# Fitting a nanobody to the strands and helices of an ester cyclase

A phenylalanine stands out on one strand of the ester cyclase from Streptomyces albus, with valine, leucine and tyrosine side chains nearby. The starting design, a 113-residue nanobody, placed its CDR1 loop over this ring, while CDR2 reached toward the neighbouring helices and CDR3 lay along another strand.

Target sequence: MNDRRFSDLDESVQDELTYNDKVLTRQEYADMIAADIKAVPDLRFDAHLLLTDDDIVACRLWFDCTPTGTLFGQTPTGRRISFGEHVFYRFRAGRIAQVWSLIDRDAVATQLTG

Starting nanobody: QVQLQESGGGLVQAGGSLRLSCAASGNIASNFEMGWYRQAPGKEREFVAAIRLGIYTNYADSVKGRFTISRDNAKNTVYLQMNSLKPEDTAVYYCASNLGKYWGQGTQVTVSS

A model of the two together, with the target as the first chain:
């Protein structure tokens, strides 16, 4: 069983951050992550590539799950899917200040639609 | 360069607890992902737990519910709280960062029955 923890968000994320150029509060960011967890309770997270330079992190994340709720606009079908996310983080004063996330939504849609 | 220093290993009876610590050099971005692996004699090194800045934690099935990974960003230190220890947990525990690009020297954990 894969678990996600929010226990250190106050220490890990700025009070406000940009997510794909949109300003979010820390709580809005946490709520977004929590909604994803609810839709895919068996979600497995894996980092396939992680590069760092100064205050920037770039990584490729790999997800494997069987969605039970709507995920990225797609209705669950009972099928197991896998997909990637490419994400950049920029830090300020030791906390996440910017996130640029690109999820392979076409892979999700293809695996879930018939 | 990231340097990792583990501490907190030792001998404990089955059912007991230990807390491992891993102090890391570098900044928070260079230690975005940190984790613990272990290697028992005659076995390959296996994943135990990982943390990505407190946003995401992941555990091996064999330790879920018994081990907790956490991070103190101010000290750039990651902890592994190990409860309900079993003889099967006996191993050298290694701290790692950046998906195993950097490794500590290891700390011995021995659980007697």
């Amino acid at each position: 069983m894969n678990d996600r923890r929010f226990s250190d968000l106050d220490e890990s994320v700025q009070d406000e951050l940009t997510y794909n150029d949109k300003v979010l509060t820390r709580q809005e960011y946490a709520d977004m992550i929590a909604a994803d967890i609810k839709a895919v309770p068996d979600l497995r997270f894996d980092a396939h590539l992680l590069l760092t330079d100064d205050d920037i992190v770039a990584c490729r994340l790999w997800f494997d799950c069987t969605p039970t709720g709507t995920l990225f606009g797609q209705t669950p079908t009972g099928r197991r899917i896998s997909f990637g996310e490419h994400v950049f983080y920029r830090f300020r004063a030791g906390r996440i200040a910017q996130v640029w996330s690109l999820i392979d939504r076409d892979a999700v849609a293809t695996q879930l639609t018939g | 360069q990231v340097q990792l220093q583990e501490s907190g290993g030792g001998l404990v009876q089955a059912g007991g607890s230990l807390r491992l610590s891993c102090a890391a050099s570098g900044n928070i971005a260079s230690n975005f992902e940190m984790g613990w692996y272990r290697q028992a004699p005659g076995k390959e090194r296996e994943f135990v737990a990982a943390i990505r800045l407190g946003i995401y934690t992941n555990y091996a099935d064999s330790v879920k519910g018994r081990f907790t990974i956490s991070r103190d960003n101010a000290k750039n230190t990651v902890y592994l709280q190990m409860n309900s220890l079993k003889p099967e947990d006996t191993a050298v525990y290694y701290c790692a960062s950046n998906l195993g690009k950097y490794w500590g020297q290891g700390t011995q954990v021995t659980v007697s029955s």

All structures and binding effects here were computed rather than measured, and they may be mistaken. Residues are numbered sequentially along each chain, not by an antibody scheme. Each variant was built on the best design so far, the incumbent, and compared with it.

## CDR2 between the helices and a strand

The first replacement, G54→P, changed a CDR2 glycine that only grazed target R5, D8 and S12. The prediction was that this was probably a better binder, and it became the incumbent.

The proline nestled against target L9, Y29 and I96 and made a backbone hydrogen bond to S12, in place of the one from binder L53. Binder R52 also gained contact with target L61 and a hydrogen bond to Y89. Proline adds nonpolar surface and restricts the backbone, and either effect may have helped.

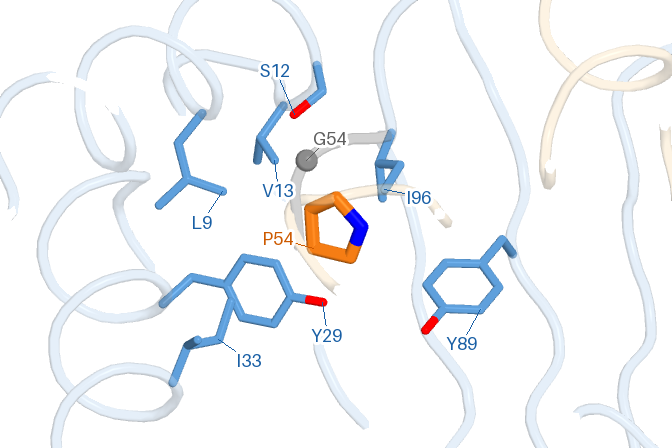
G54→P is shown with the old residue in gray, laid onto the new pose, the new one in orange, and target residues including L9, S12, Y29 and I96 in blue. Each close-up shows one of several predicted models, with close polar atoms joined by dashes; the discussion ignores those that don't recur across predictions.

P54→T + I55→L exchanged that proline together with its neighbour, which had rested on target L9 and I33. Predicted binding was worse than that of the incumbent. T54 only skimmed target Y29, I33, Y89 and I96, while L55 turned toward target R5 and F6. Looser packing against the helices was a plausible cause, although the two replacements could not be judged separately.

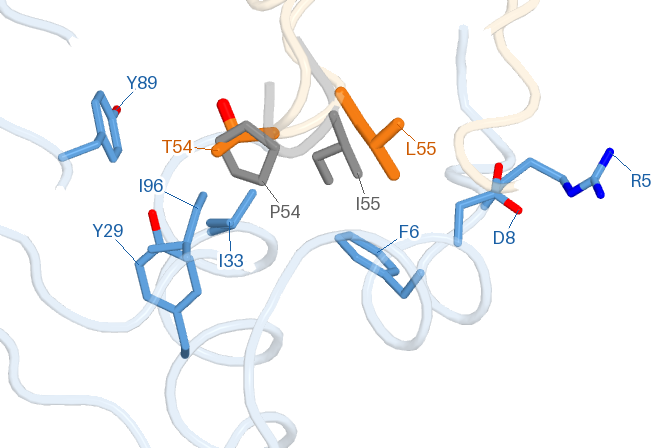
P54→T + I55→L is shown among target R5, F6, Y29, I33 and I96.

Further along CDR2, N58→I replaced an asparagine that lay against target F45 and hydrogen-bonded to its backbone. This binder was modelled as a comparable hit to the incumbent and was not kept. The isoleucine hardly reached F45, and binder R52 lost its hold on target L61 and Y89, suggesting that these interactions contributed little overall.

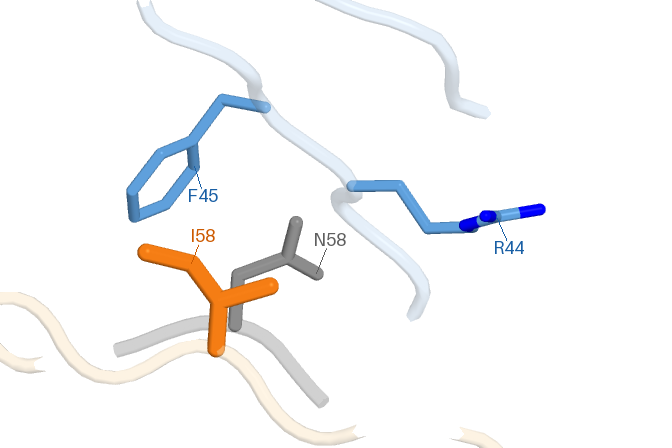
N58→I appears beside target R44 and F45.

I55→V shortened the binder side chain that touched target L9 and I33. As far as computed binding went, the change was neutral, and I55 stayed. Valine still met target L9 and traded I33 for R4 and D8, which apparently made up for the lost contact.

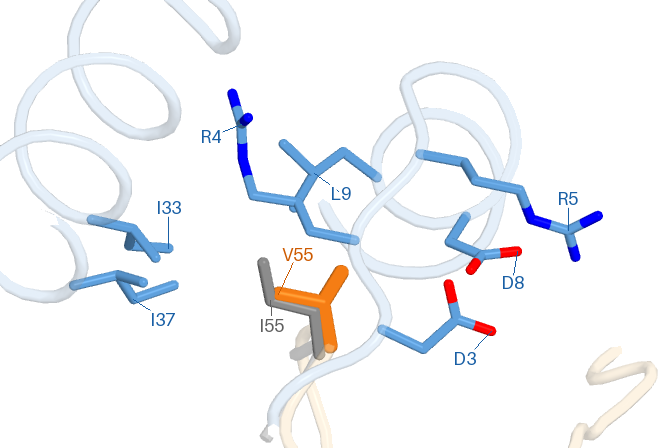
I55→V is drawn with target R4, D8, L9 and I33.

## The strand surface from F91 to F45

In CDR1, F32→H altered a ring that sat on target V57, C59, Y89 and F91. The model pointed to a probably worse binder. Histidine held on to V57 and Y89 but lost C59 and F91. Its smaller, more polar ring likely made a poorer cover for this largely hydrophobic patch.

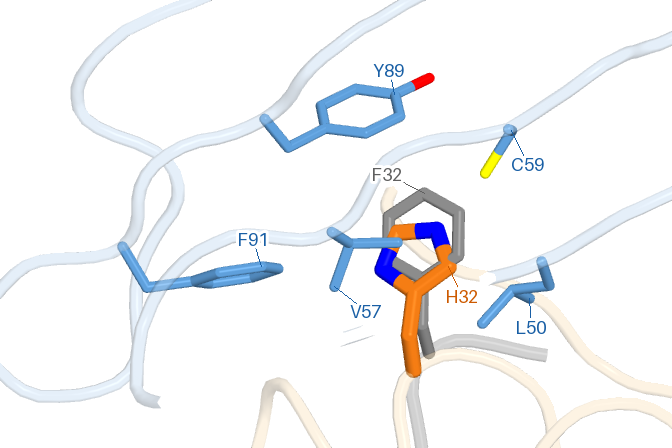
F32→H is shown against target V57, C59, Y89 and F91.

L53→S replaced the CDR2 leucine that leaned on target F91. Binding was expected to be worse than the incumbent's. Serine made only glancing contact with target Y89 and F91. The loss of nonpolar bulk seemed to outweigh a new hydrogen bond from framework N73 to target S12.

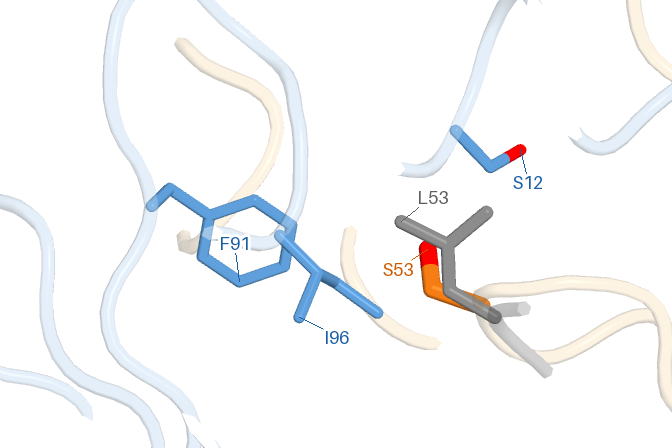
L53→S appears with target S12, F91 and I96.

F32→L put an aliphatic side chain in place of the binder ring on target V57, C59, Y89 and F91. The result was a far weaker predicted hit than the incumbent. Leucine still touched V57, Y89 and F91 and exchanged C59 for L50, so the contacts did not explain the size of the drop. A flat aromatic face may have supplied a fit that hydrophobicity alone could not.

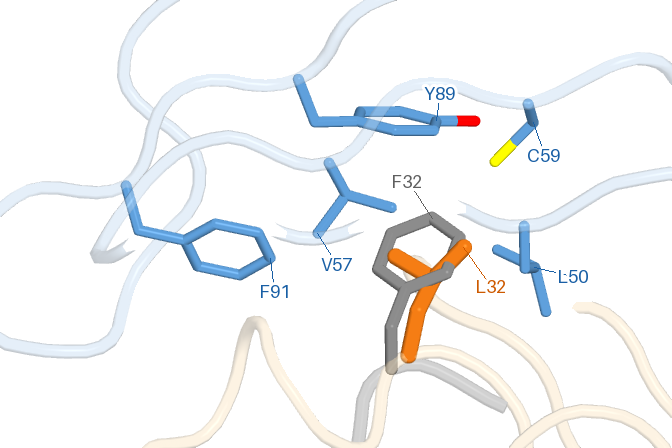
F32→L is drawn among target L50, V57, C59, Y89 and F91.

N58→T revisited the binder asparagine bonded to the backbone of target F45. For predicted binding, the replacement was neutral, and the incumbent stood. Threonine made no lasting contact with the target. As with isoleucine, the hydrogen bond looked dispensable, perhaps because water can satisfy the same groups about as well.

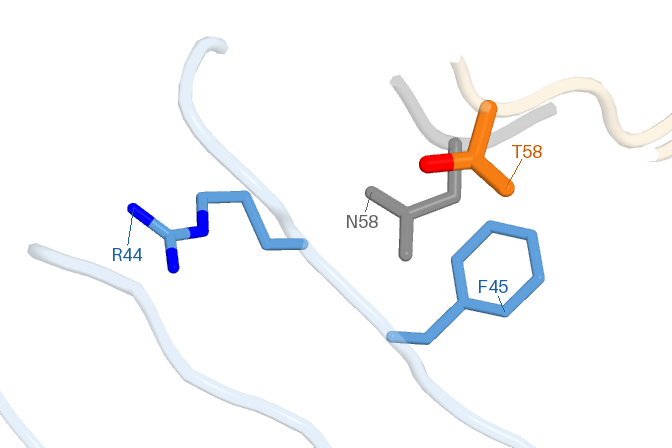
N58→T is shown near target R44 and F45.

R52→I removed a CDR2 arginine that lay against target F45 and L61 and hydrogen-bonded to Y89. By computation this was probably a neutral change, and it was not carried forward. Of those partners, isoleucine retained only F45. The position therefore seemed to need neither the positive charge nor the hydrogen bond.

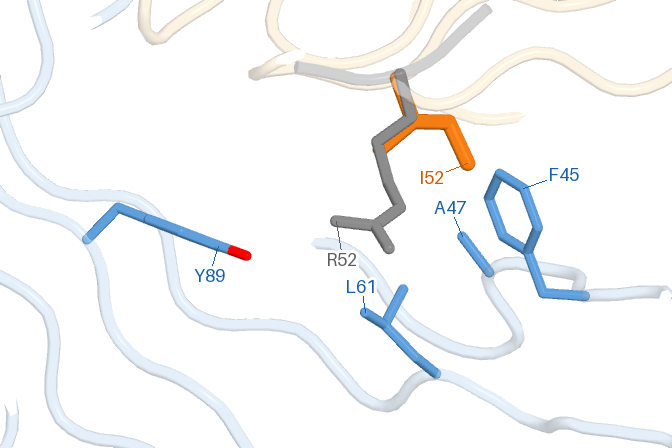
R52→I appears with target F45, L61 and Y89.

F32→P swapped the binder ring over target V57, C59, Y89 and F91 for proline. Modelled binding was worse than that of the incumbent. Proline met target L50, T52 and V57 but neither aromatic residue, and binder P54 lost target I96. Once again the missing phenyl ring was the likely cost, possibly along with a change in loop shape.

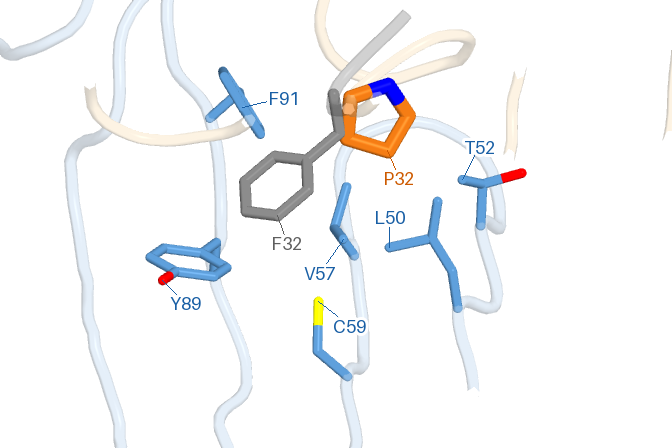
F32→P is shown with target L50, T52, V57, Y89 and F91.

## CDR1 beside the D55 loop

A29→V enlarged a CDR1 alanine whose only partner in the incumbent was target F91. As far as binding the target went, the replacement was predicted to be beneficial, and it joined P54 in a new incumbent.

Valine kept F91 and also reached target T52, D55 and V57. Its two extra methyl groups probably filled spare room between CDR1 and the strands, enough to offset a lost hydrogen bond from binder N27 to the backbone of target D54.

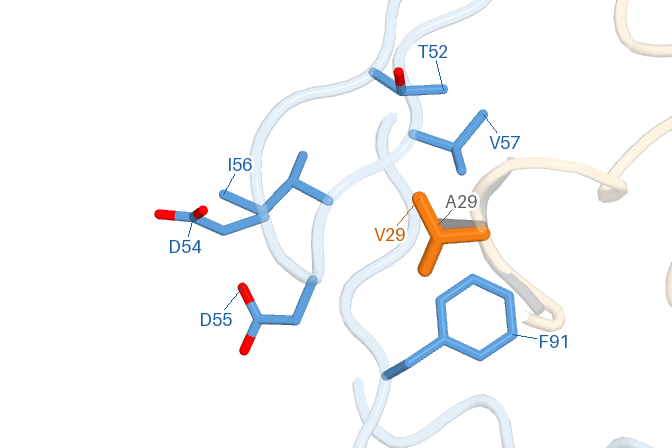
A29→V is drawn against target T52, D55, V57 and F91.

I28→E + N98→Y changed a CDR1 isoleucine on target F91 and G94 and a CDR3 asparagine on target L50. The computed verdict was a probably far worse binder. E28 still touched F91 but brought its negative charge close to target D55, while Y98 lay on target L50 and T52. Repulsion between the carboxylates was a reasonable suspect, though the bulky tyrosine was never tested alone and may have contributed.

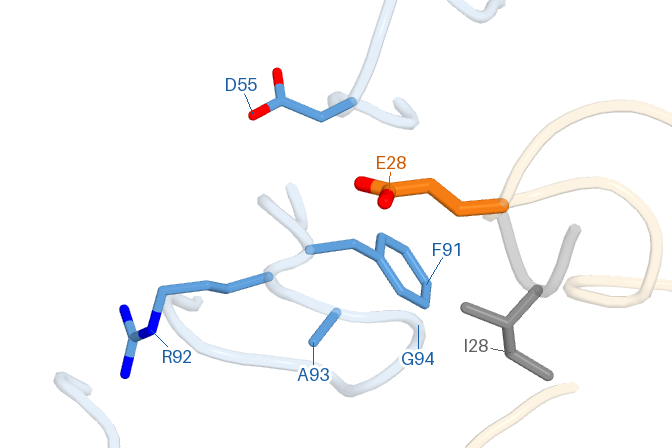
I28→E is shown near target D55, F91 and G94, with the old binder laid onto the new pose.

## CDR2 along F45 and CDR1 over F91

T57→L replaced a CDR2 threonine that only brushed target F45. Predicted binding was on par with that of the incumbent, which stayed. Leucine engaged F45 just as faintly, so the added hydrophobic surface presumably had nothing to bury itself against.

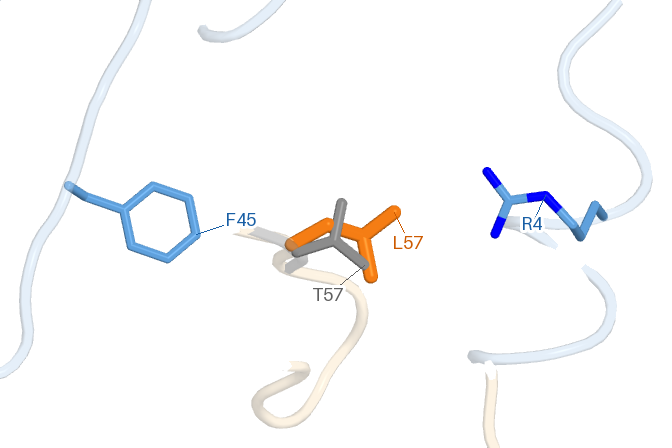
T57→L appears with target R4 and F45.

R52→N + P54→A shrank two CDR2 residues. The arginine had contacted target F45, L61 and Y89, and the proline target L9, S12, Y29 and I96. This binder was a weaker modelled hit than the incumbent. N52 scarcely reached F45, and A54 touched only target D8. Packing had thinned at both positions, and either loss could have driven the result.

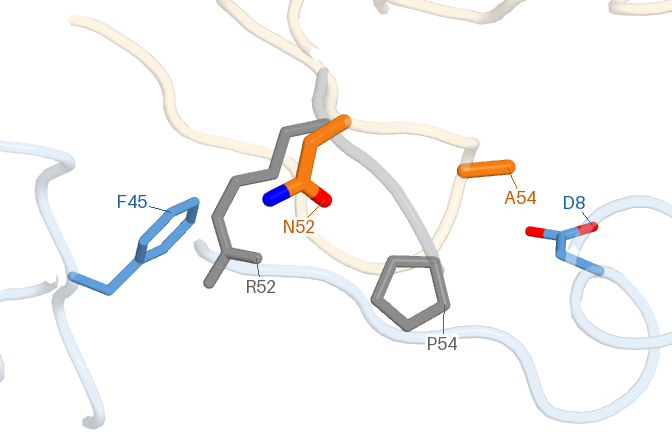
R52→N + P54→A is shown with target D8 and F45, the old binder overlaid on the new pose.

F32→Y + I55→L added a hydroxyl to the binder ring on target V57, C59, Y89 and F91, and reshaped the side chain then touching target D8 and L9. For computed binding, the pair was detrimental. Y32 gained target L50 but lost F91, and L55 spread over target R5, F6, D8 and L9. The hydroxyl may have suited the nonpolar patch poorly, but L55 had also appeared in an earlier weaker variant, so the cause remained open.

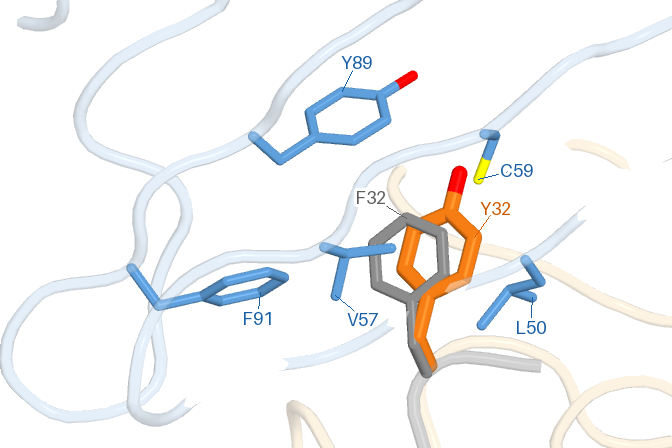
F32→Y is drawn among target L50, V57, C59, Y89 and F91.

I28→L + R52→L replaced the CDR1 isoleucine on target F91 and G94 and the CDR2 arginine on target F45, L61 and Y89. The prediction indicated a probably better binder, and both leucines passed into the incumbent.

L28 bridged target S12 and F91, while L52 kept F45 and L61 without the hydrogen bond to Y89. Framework A74 gained target E11, whereas binder L53 left F91 and P54 gave up target L9 and its bond to S12. An uncharged side chain may have been easier to bury against F45 and L61, but isoleucine there had been neutral, and neither leucine could be credited alone.

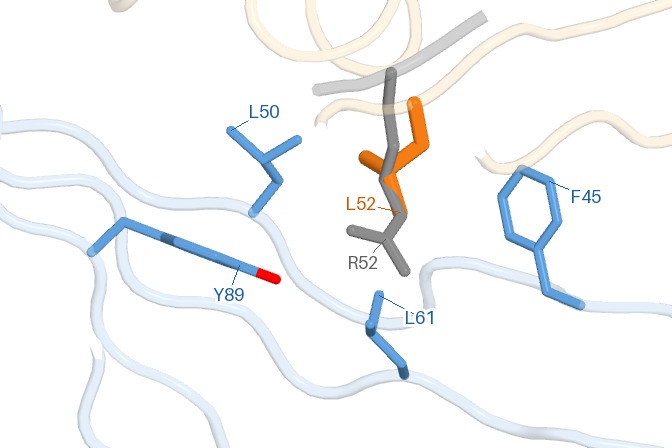
R52→L is shown with target F45, L50, L61 and Y89.

L53→K introduced a charge at the CDR2 leucine that now rested on target S12. Expected binding was far worse than that of the incumbent. Lysine lay against target F91, binder L28 lost both S12 and F91, and binder P54 lost target Y29. The charged side chain appeared to disrupt its neighbours' packing. Together with the serine result, this suggested that position 53 needed nonpolar bulk.

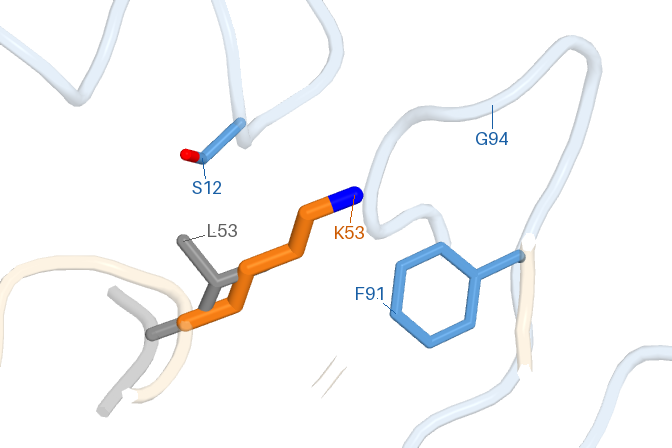
L53→K appears beside target S12, F91 and G94.

## CDR3 on the L50 strand

L99→I moved the branch point of a CDR3 side chain lying on target A47, L49 and L50. The variant was predicted to be a comparable hit to the incumbent, so L99 remained. Isoleucine met the same residues, suggesting that this stretch of strand accepted either shape.

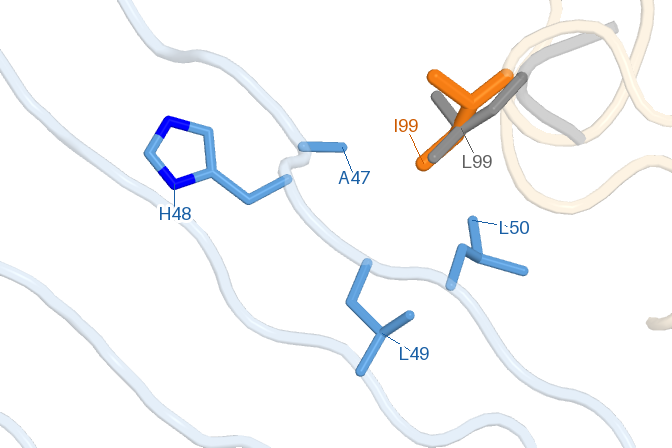
L99→I is drawn along target A47, H48, L49 and L50.

## The interface as a whole

The best design combined I28→L + A29→V + R52→L + G54→P. It was predicted to bind far better than the starting nanobody, and its interface was modelled with confidence.

Final nanobody: QVQLQESGGGLVQAGGSLRLSCAASGNLVSNFEMGWYRQAPGKEREFVAAILLPIYTNYADSVKGRFTISRDNAKNTVYLQMNSLKPEDTAVYYCASNLGKYWGQGTQVTVSS

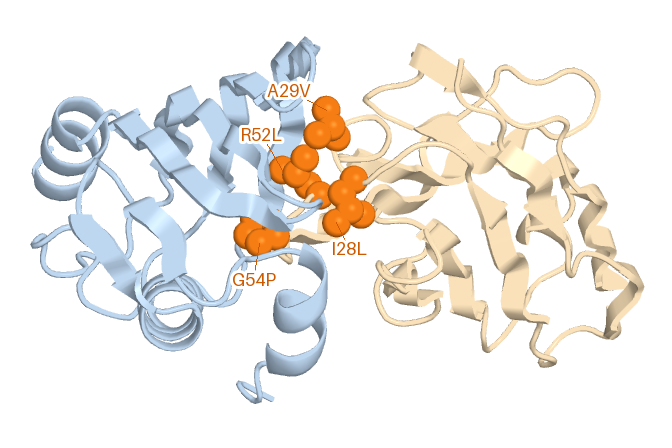
The whole final complex is shown with the target in pale blue, the binder in pale orange and the side chains that differ from the start as orange spheres.

The predictions favored closely fitted nonpolar side chains across CDR1 and CDR2. Over target V57, C59, Y89 and F91, they preferred phenylalanine at binder position 32, supported by valine at 29. Toward the helices they favored leucine at 53, proline at 54 and a β-branched isoleucine or valine at 55. Leucines at 28 and 52 were favored as a pair, one on target F91 and the other on F45 and L61. Binder position 99 accepted leucine or isoleucine, while the replacements at 57 and 58 made little difference.

The same predictions argued against giving up the phenyl ring at binder position 32, even for another hydrophobic group, and against a small polar or charged residue at 53. With less certainty, because the replacements came in pairs, they also disfavored removing P54, using leucine at 55, and placing an acidic side chain at 28 next to target D55.